Target, a Barstar family protein from Sphingomonadaceae: MRTIELDASNWRSFPDFYEALLAGLGAPDWHGRNLDALIDSMVYGGINTIERPFRIQVIGVATAGKDAVDELRNAIVALVEEGAECVISGDCASIEIGPAGKAD

Starting antibody Fv, numbered sequentially along each chain: VH: QVQLVQSGAEVKKPGASVKVSCKASGYDFTSALMHWVRQAPGQGLEWMGTIYTYSDRTNYAQKFQGRVSMTRDTSTSTVYMELSSLRYEDTAVYYCARTVHWIDPESGRIYGNSLLYWGQGTLVTVSS VL: QSVLTQPASVSGSPGQSITISCTGTSSDVRYSDRLSWYQQHPGKAPKLMIYEASLRPSGVSSRFSGSKSGNTASLTISGLQAEDEADYYCFSSANSRNKVFGGGTKLTVL

Backbone model:
């Protein structure tokens, strides 16, 4: 399983979260910077260079700006509802998107 | 304390639409995924759909595609479910229910797919 | 289509143990822990009893336990009490686009 590491320690606001995550996923420049677009590309695929299965490992969360951390948390909640396995422990968070199940 | 308060009972004719509200209160904030579940008299529970209250994203049960619309108003912490082209079999109690996300203190794993908080239910009666 | 099958009714005497089954597809039961159980008394909203197939929320009696084997999830109620008389539903959220309740089981305490 491919793991993409993001360092959140210098994130100030929610655009920093999207910038880092989308760069790590190999997202096209036209990718939306919102949770709907993120679910579409990460869960349903066909958009980013990185396709499931993959893991996002975020480090340095404790020093990140609140606005960025809130967006990370909102993304985690939305992705868990869409079947992701997520862990928050200490200064780290991880998001695991497993193999496409009975992907149509 | 988390509370979900729904709008009052409605009586509608076949072919009409109904819009049920669900006002959330008593929690800090963060993501809100709201589900709508209905129960016809003497019948079981039926999942209708989910709305991501942080955005306008929705997932509707196939049975209701084209007839259901779920929306939110973040300024009032309220979600709405509108069901159109009502039929007699749409007579039911409609519940809003909110997921709760737990973090397991030992593993840090997040659970978020269970319906802990329920509204009181709204009876919608479709009759001529 | 996803379907969760429960017996229509079960019964037991006070102090006994009973088990309510919930059988579904491998994707809803065997390969996912995203399964929960709800208790509903007449005229009331459902109450969450078990989540993640086997975990109890705070405030739910340890007499309630959840387990699964293969494509069948089970809710076991030990030390049966009159207040346990209710309808019980399993629910799968393994698929975000197609969540499903079981048909429900009426528990009678004799």
């Amino acid at each position: 399983m491919r793991t993409i590491e993001l360092d959140a320690s210098n994130w100030r606001s929610f655009p920093d979260f999207y910038e880092a995550l989308l760069a790590g996923l190999g997202a096209p420049d036209w990718h939306g910077r919102n949770l709907d677009a993120l679910i579409d590309s990460m869960v349903y695929g066909g958009i980013n260079t990185i396709e499931r299965p993959f893991r996002i490992q975020v480090i340095g969360v404790a020093t990140a700006g609140k606005d960025a951390v809130d967006e990370l948390r909102n993304a985690i909640v939305a992705l868990v509802e869409e079947g992701a396995e997520c862990v928050i422990s200490g200064d780290c968070a991880s998001i695991e998107i497993g193999p496409a199940g009975k992907a149509d | 304390q988390v509370q979900l308060v729904q709008s009052g009972a409605e009586v509608k004719k076949p072919g009409a639409s109904v819009k049920v509200s669900c006002k959330a209160s008593g929690y800090d904030f963060t993501s809100a995924l709201m589900h709508w579940v209905r129960q016809a008299p003497g019948q079981g529970l039926e999942w209708m759909g989910t709305i991501y209250t942080y955005s306008d994203r929705t997932n509707y049960a196939q049975k209701f595609q084209g007839r259901v619309s779920m929306t939110r108003d973040t300024s009032t912490s309220t979600v709405y479910m509108e069901l159109s082209s009502l039929r007699y079999e749409d007579t039911a109690v409609y519940y809003c229910a909110r997921t709760v996300h737990w973090i397991d203190p030992e593993s840090g794993r997040i659970y978020g797919n269970s319906l802990l908080y329920w509204g009181q239910g709204t009876l919608v009666t479709v009759s001529s | 289509q996803s379907v969760l099958t429960q017996p229509a009714s079960v019964s037991g005497s006070p102090g006994q143990s009973i088990t309510i089954s919930c059988t579904g597809t491998s994707s809803d039961v065997r390969y996912s822990d995203r399964l929960s159980w709800y208790q509903q008394h007449p005229g009331k909203a459902p109450k969450l009893m078990i989540y993640e197939a086997s975990l109890r929320p705070s405030g739910v009696s340890s007499r309630f336990s959840g387990s699964k084997s293969g494509n069948t999830a089970s809710l076991t109620i030990s030390g049966l009490q009159a207040e346990d008389e209710a309808d019980y539903y399993c629910f799968s959220s393994a698929n975000s686009r197609n969540k499903v309740f079981g048909g429900g089981t009426k528990l009678t305490v004799l």

Every structure and outcome here is a computed prediction, with no laboratory measurement behind it.

## Trial 1: A glycine in CDR-H3

Problem: What is heavy-chain Gly112Ile likely to do to binding?

Solution: Likely nothing, so the starting antibody remains the working design. Glycine only grazes target Val80, while isoleucine packs against Val80 and Glu81. Heavy-chain Arg57 and Asn59 each lose a hydrogen bond, however, which may cancel the gain.

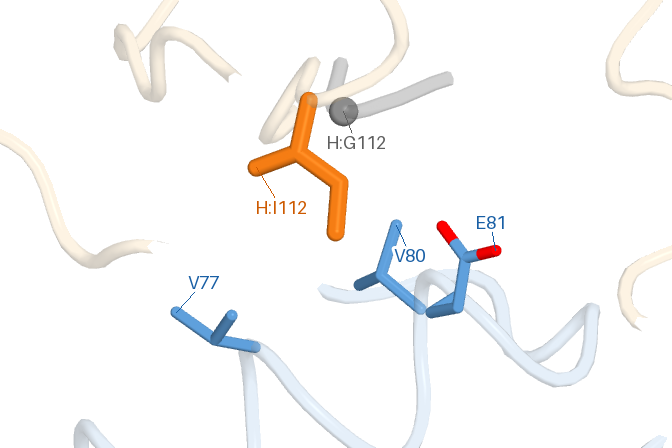
Heavy-chain Gly112Ile, with the old residue gray, the new one orange, and target Val77, Val80 and Glu81 blue. Here and below, any dashes link polar atoms that lie close in one sampled model; the text counts only contacts that most of the models share.

## Trial 2: Two tyrosines in CDR-H2

Problem: A colleague expects heavy-chain Tyr52Asn + Tyr54Gly to weaken binding. Does the prediction agree?

Solution: Yes, predicted binding is far weaker, and we discard the pair. Tyr52 packs against target Ala78 and Glu81 and hydrogen-bonds to Glu82, while Tyr54 covers target Leu35. Neither replacement keeps a lasting contact, probably because both are too short.

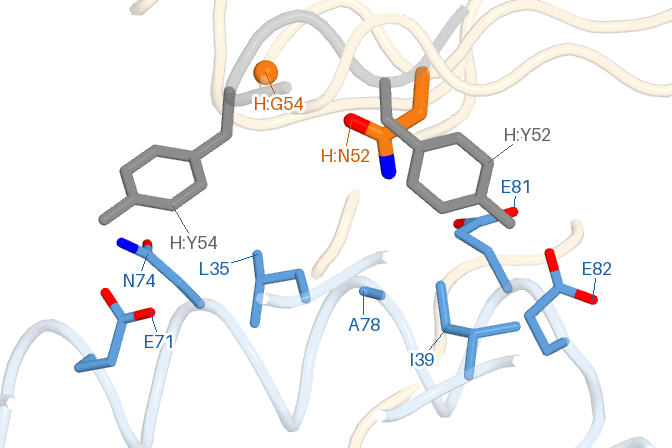
Heavy-chain Tyr52Asn + Tyr54Gly near target Leu35, Ala78, Glu81 and Glu82.

## Trial 3: An arginine in CDR-L3

Problem: Could light-chain Arg97Tyr cost the binder some grip?

Solution: No, the modelled grip stays about the same, and we keep arginine. Both side chains lie against target Tyr44, suggesting that either flat group, guanidinium or phenol, suits that ring.

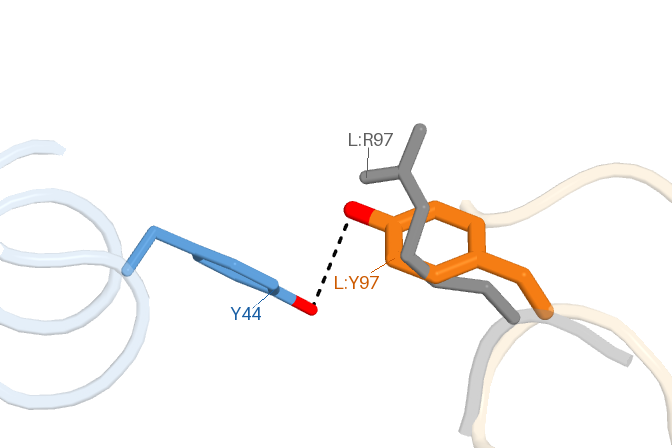
Light-chain Arg97Tyr beside target Tyr44.

## Trial 4: CDR-L1 and CDR-L3

Problem: Does light-chain Arg30Glu + Ala94Leu hurt binding?

Solution: No, it is predicted to help, and both swaps enter the working design. Neither old residue holds the target, nor does Glu30, and Leu94 merely brushes target Gly83. The benefit may be indirect: light-chain Arg34 gains a salt bridge to target Glu85, Asn95 packs against target Glu82, and Ser96 forms a backbone hydrogen bond with target Glu81. In exchange, Glu82 loses its packing with Ser96 and its bond to heavy-chain Asn59.

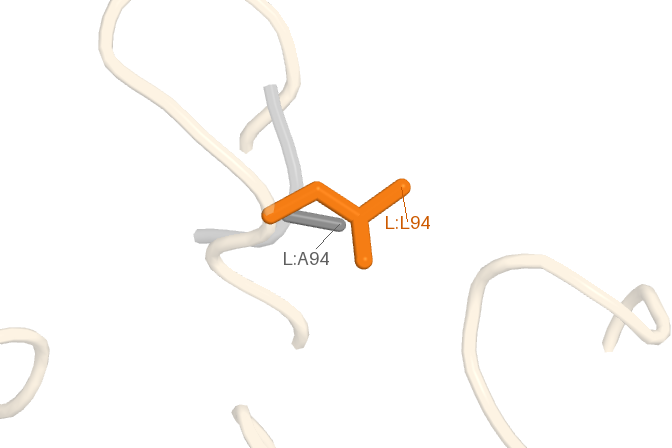
Light-chain Ala94Leu, with no target residue near enough to draw.

## Trial 5: Swaps across both chains

Problem: What should we expect from heavy-chain Tyr52Arg + His101Phe + Leu116Tyr with light-chain Leu55Lys?

Solution: Stronger predicted binding, so all four join the working design. In CDR-H2, Arg52 trades tyrosine's hydrogen bond to target Glu82 and packing against Ala78 for salt bridges to Asp36 and Glu82. In CDR-H3, histidine packs only against target Val77, whereas Phe101 also reaches Val80 and Glu81. The other two positions make no lasting contact before or after. Charge pairing and broader packing are both plausible causes, but neither is isolated.

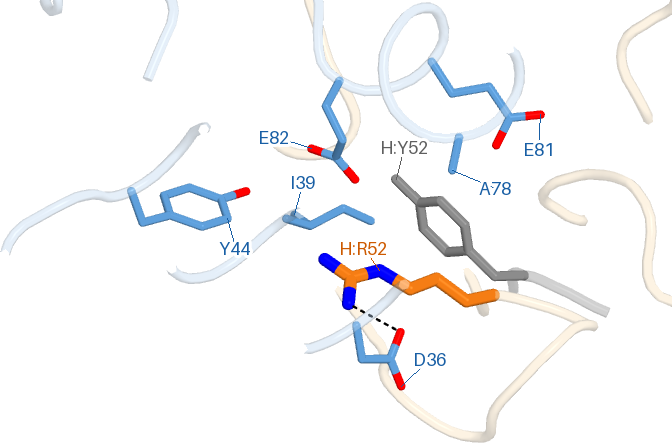
Heavy-chain Tyr52Arg near target Asp36, Ile39, Ala78 and Glu82.

## Trial 6: Larger side chains in CDR-H3

Problem: Is it true, as a colleague suspects, that heavy-chain Phe101Tyr + Ile110Trp should bind more poorly?

Solution: Yes, far more poorly in the prediction, and we keep neither. Tyr101 hydrogen-bonds to target Glu81 but leaves Val80. Trp110 retains the backbone bond to target Cys86, yet its packing moves from Val80 and Cys86 to Ile76 and Val77. This hydrophobic patch may accommodate the added bulk or polarity badly.

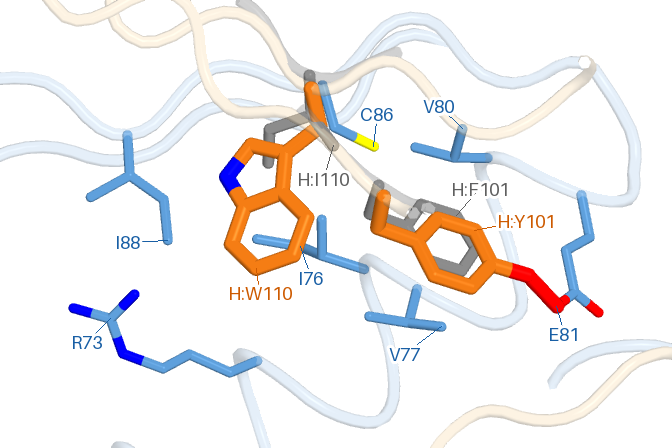
Heavy-chain Phe101Tyr + Ile110Trp among target Ile76, Val77, Val80, Glu81, Cys86 and Ile88.

## Trial 7: Leucine for a ring

Problem: Could heavy-chain Phe101Leu + light-chain Ser27Gly loosen the grip?

Solution: Yes, the computed grip loosens, and the working design stands. Leu101 keeps target Val77 but gives up Val80 and Glu81, perhaps for lack of the ring's breadth. In CDR-L1, Gly27 also loses serine's faint contact with target Lys102.

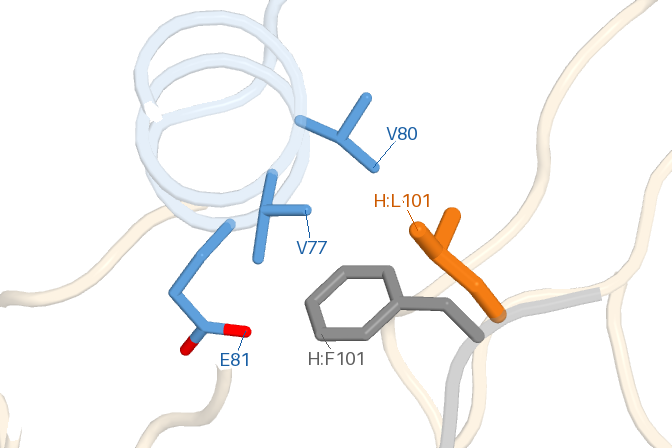
Heavy-chain Phe101Leu beside target Val77, Val80 and Glu81.

## Trial 8: CDR-H3 and CDR-L1

Problem: Does heavy-chain Phe101Asn + light-chain Arg34Tyr harm binding?

Solution: Yes, predicted binding suffers greatly, and both are dropped. The small, polar Asn101 packs only against target Val77. Tyr34 keeps arginine's hydrogen bond to the backbone of target Ala84 but loses the one to Val80, along with the Glu85 salt bridge. Heavy-chain Arg109 loses its bridge to Glu85 too, so lost charge pairing may compound lost packing.

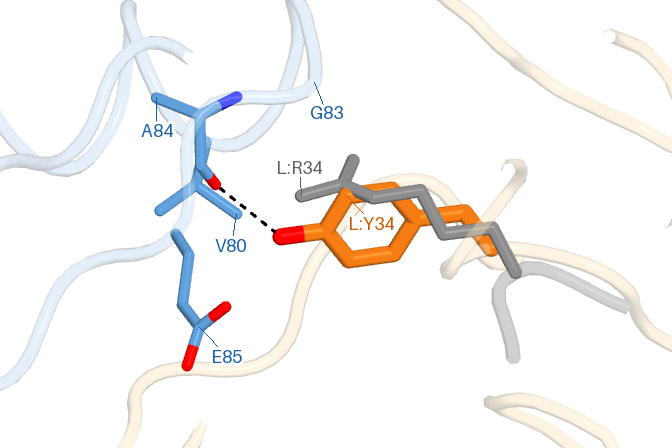
Light-chain Arg34Tyr beside target Val80, Gly83, Ala84 and Glu85.

## Trial 9: CDR-H3 and CDR-L3

Problem: How is heavy-chain Phe101His + light-chain Asn98Gly likely to affect binding?

Solution: It is expected to diminish it, so we leave the pair behind. His101 stays on target Val77 and hydrogen-bonds to Glu81, but no longer packs against Val80 or Glu81. Gly98 loses a marginal contact with target Ala103. Phenylalanine again seems preferable, although the second swap prevents a clean comparison.

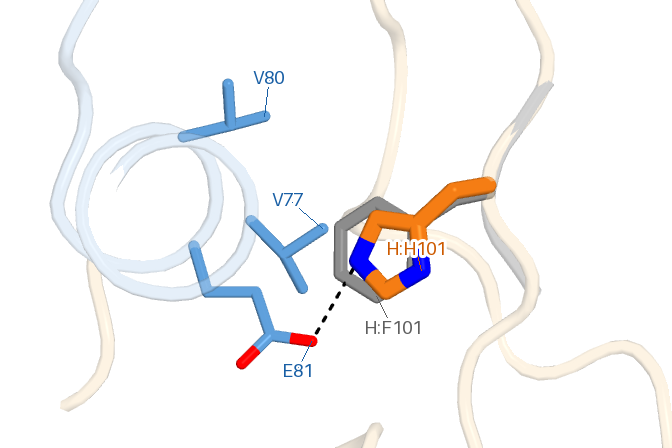
Heavy-chain Phe101His beside target Val77, Val80 and Glu81.

## Trial 10: An arginine on each chain

Problem: A colleague thinks heavy-chain Arg57Met + light-chain Arg34Asn will bind less well than the working design. Would you agree?

Solution: The prediction does, by a wide margin, and both arginines stay. In CDR-H2, Met57 still rests against target Asp36 but cannot form arginine's salt bridges to Asp36 and Asp40. Asn34 lets go of target Val80, Gly83, Ala84 and Glu85, and the antibody shifts position. These acidic patches appear to favor positive partners.

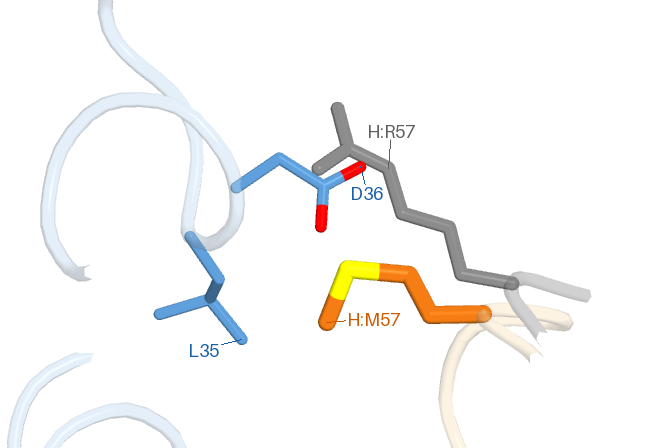
Heavy-chain Arg57Met near target Leu35 and Asp36, with the old binder overlaid on the new pose.

## Trial 11: Hydrophobic swaps in three loops

Problem: Might heavy-chain Tyr54Leu + Gly108Trp + Gly112Tyr with light-chain Arg34Leu cost some grip?

Solution: Yes, the predicted grip is far looser, and none is kept. The antibody cannot be placed reliably, so there are no new contacts to interpret. In the working design, Tyr54 covers target Leu35 and Ala78, Gly108 bonds backbone to backbone with target Ile88, Gly112 skims target Val80 and Glu81, and Arg34 pairs with target Glu85. Crowding at the glycines and lost charge are possible causes.

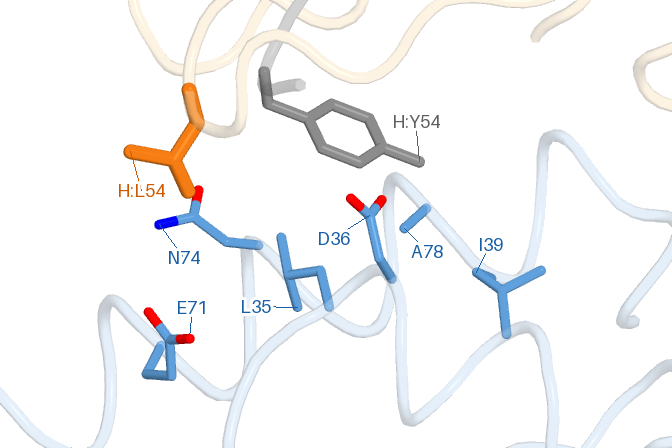
Heavy-chain Tyr54Leu with target Leu35, Asp36, Ile39 and Ala78.

## Trial 12: An alanine in CDR-H1

Problem: Does heavy-chain Ala32Phe hurt binding?

Solution: No, predicted binding improves, and the working design takes it. Alanine grazes target Glu81 and phenylalanine only grazes Val77, so the ring may act through its neighbors. Heavy-chain Ser31 gains a hydrogen bond to target Asn74, and heavy-chain Phe101 exchanges target Val80 and Glu81 for Ile76, although heavy-chain Tyr54 leaves target Ala78.

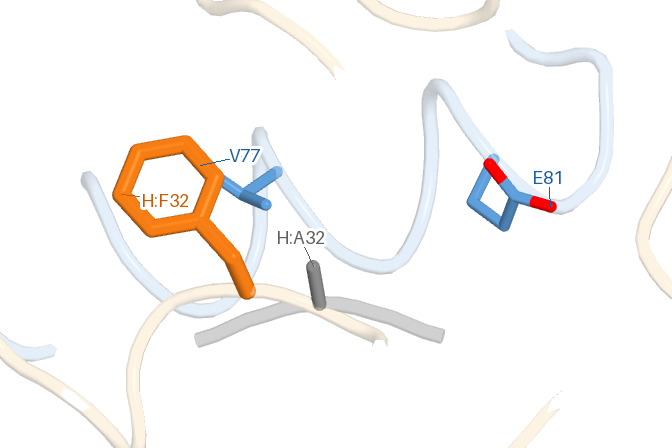
Heavy-chain Ala32Phe near target Val77 and Glu81.

## Trial 13: A leucine and three arginines

Problem: What are heavy-chain Leu33Phe + Arg52Ile + Arg109Glu and light-chain Arg97Ile likely to do together?

Solution: They sharply diminish predicted binding and are set aside. In CDR-H1, Phe33 adds target Ala78 to leucine's contact with Glu81. But Ile52 forfeits the salt bridges to target Asp36 and Glu82, Glu109 in CDR-H3 loses the bridge to target Glu85, and Ile97 releases target Tyr44. Removing so much positive charge opposite an acidic surface probably outweighs the extra packing.

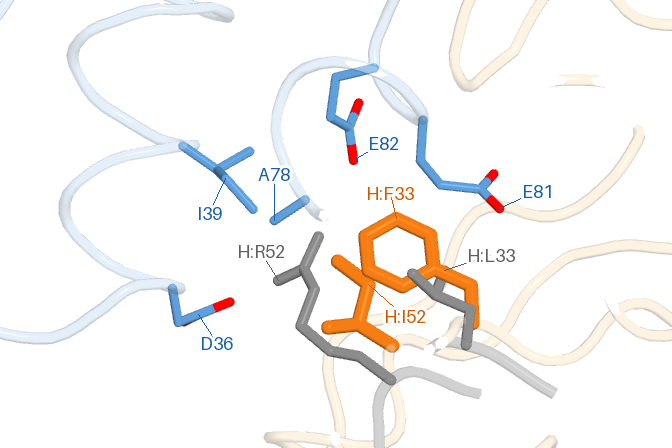
Heavy-chain Leu33Phe + Arg52Ile near target Asp36, Ile39, Ala78, Glu81 and Glu82.

## Trial 14: An isoleucine in CDR-H3

Problem: Is a colleague justified in expecting poorer binding from heavy-chain Ile103Phe?

Solution: Yes, modelled binding weakens, so isoleucine stays. The ring turns a glancing contact with target Ile88 into real packing, but seems to disturb its neighbors. Heavy-chain Ser31, Phe101 and Ile110 lose their contacts with target Asn74, Ile76 and Val80, respectively.

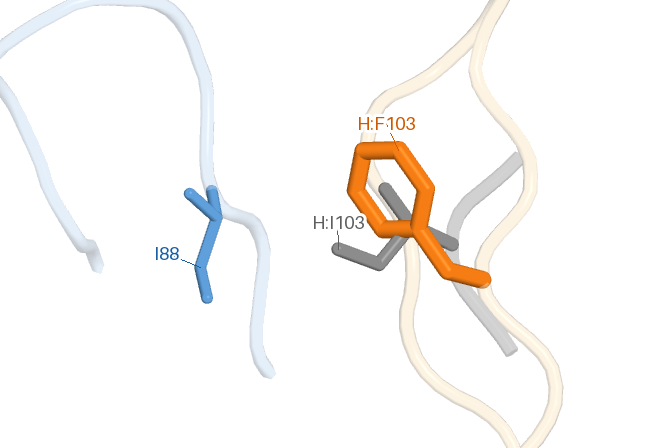
Heavy-chain Ile103Phe beside target Ile88.

## Trial 15: A leucine in CDR-H1

Problem: Could heavy-chain Leu33Ser weaken the binder's hold?

Solution: No, the predicted hold is much as before, and the working design is unchanged. Serine loses leucine's packing against target Glu81. Perhaps in compensation, heavy-chain Tyr54 regains target Ala78, and heavy-chain Arg57 recovers its salt bridge to target Asp36.

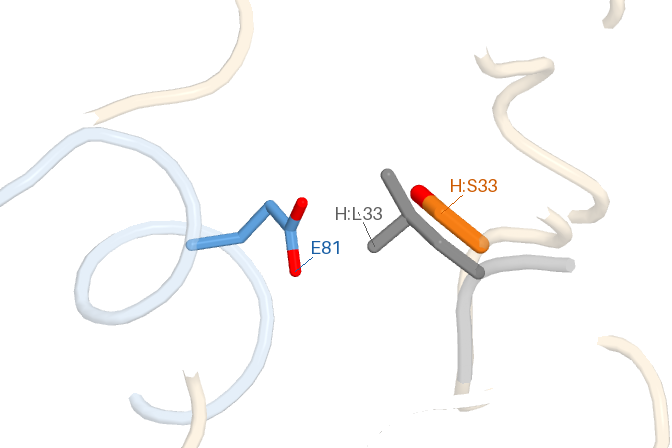
Heavy-chain Leu33Ser beside target Glu81.

## What this target wants

The best design overall comes from trial 12 and is predicted to bind far better than the start. It carries heavy-chain Ala32Phe + Tyr52Arg + His101Phe + Leu116Tyr and light-chain Arg30Glu + Leu55Lys + Ala94Leu.

Its sequence: VH: QVQLVQSGAEVKKPGASVKVSCKASGYDFTSFLMHWVRQAPGQGLEWMGTIRTYSDRTNYAQKFQGRVSMTRDTSTSTVYMELSSLRYEDTAVYYCARTVFWIDPESGRIYGNSLYYWGQGTLVTVSS VL: QSVLTQPASVSGSPGQSITISCTGTSSDVEYSDRLSWYQQHPGKAPKLMIYEASKRPSGVSSRFSGSKSGNTASLTISGLQAEDEADYYCFSSLNSRNKVFGGGTKLTVL

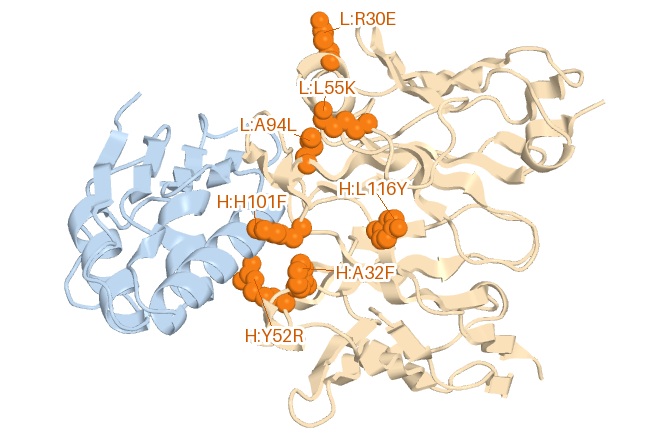
The final complex, with the target pale blue, the binder pale orange and the changed side chains as orange spheres.

The predictions favor arginines facing the target's acids: heavy-chain Arg52 at Asp36 and Glu82, heavy-chain Arg57 at Asp40, and heavy-chain Arg109 and light-chain Arg34 at Glu85. Over the target's hydrophobic Ile76, Val77, Val80 and Ile88, they favor heavy-chain Phe101 and Ile110, with the CDR-H3 backbone bonded to the target strand at Cys86 and Ile88. Heavy-chain Tyr54 covers target Leu35, while heavy-chain Phe32 seems to help indirectly. Heavy-chain positions 33 and 112 and light-chain position 97 tolerate the single swaps tried.

Most of these preferences are inferred from grouped swaps. With that caution, the predictions argue against removing the salt-bridging arginines, shrinking the CDR-H2 contact residues, making heavy-chain position 101 smaller or more polar, and adding bulk at heavy-chain positions 103 and 110.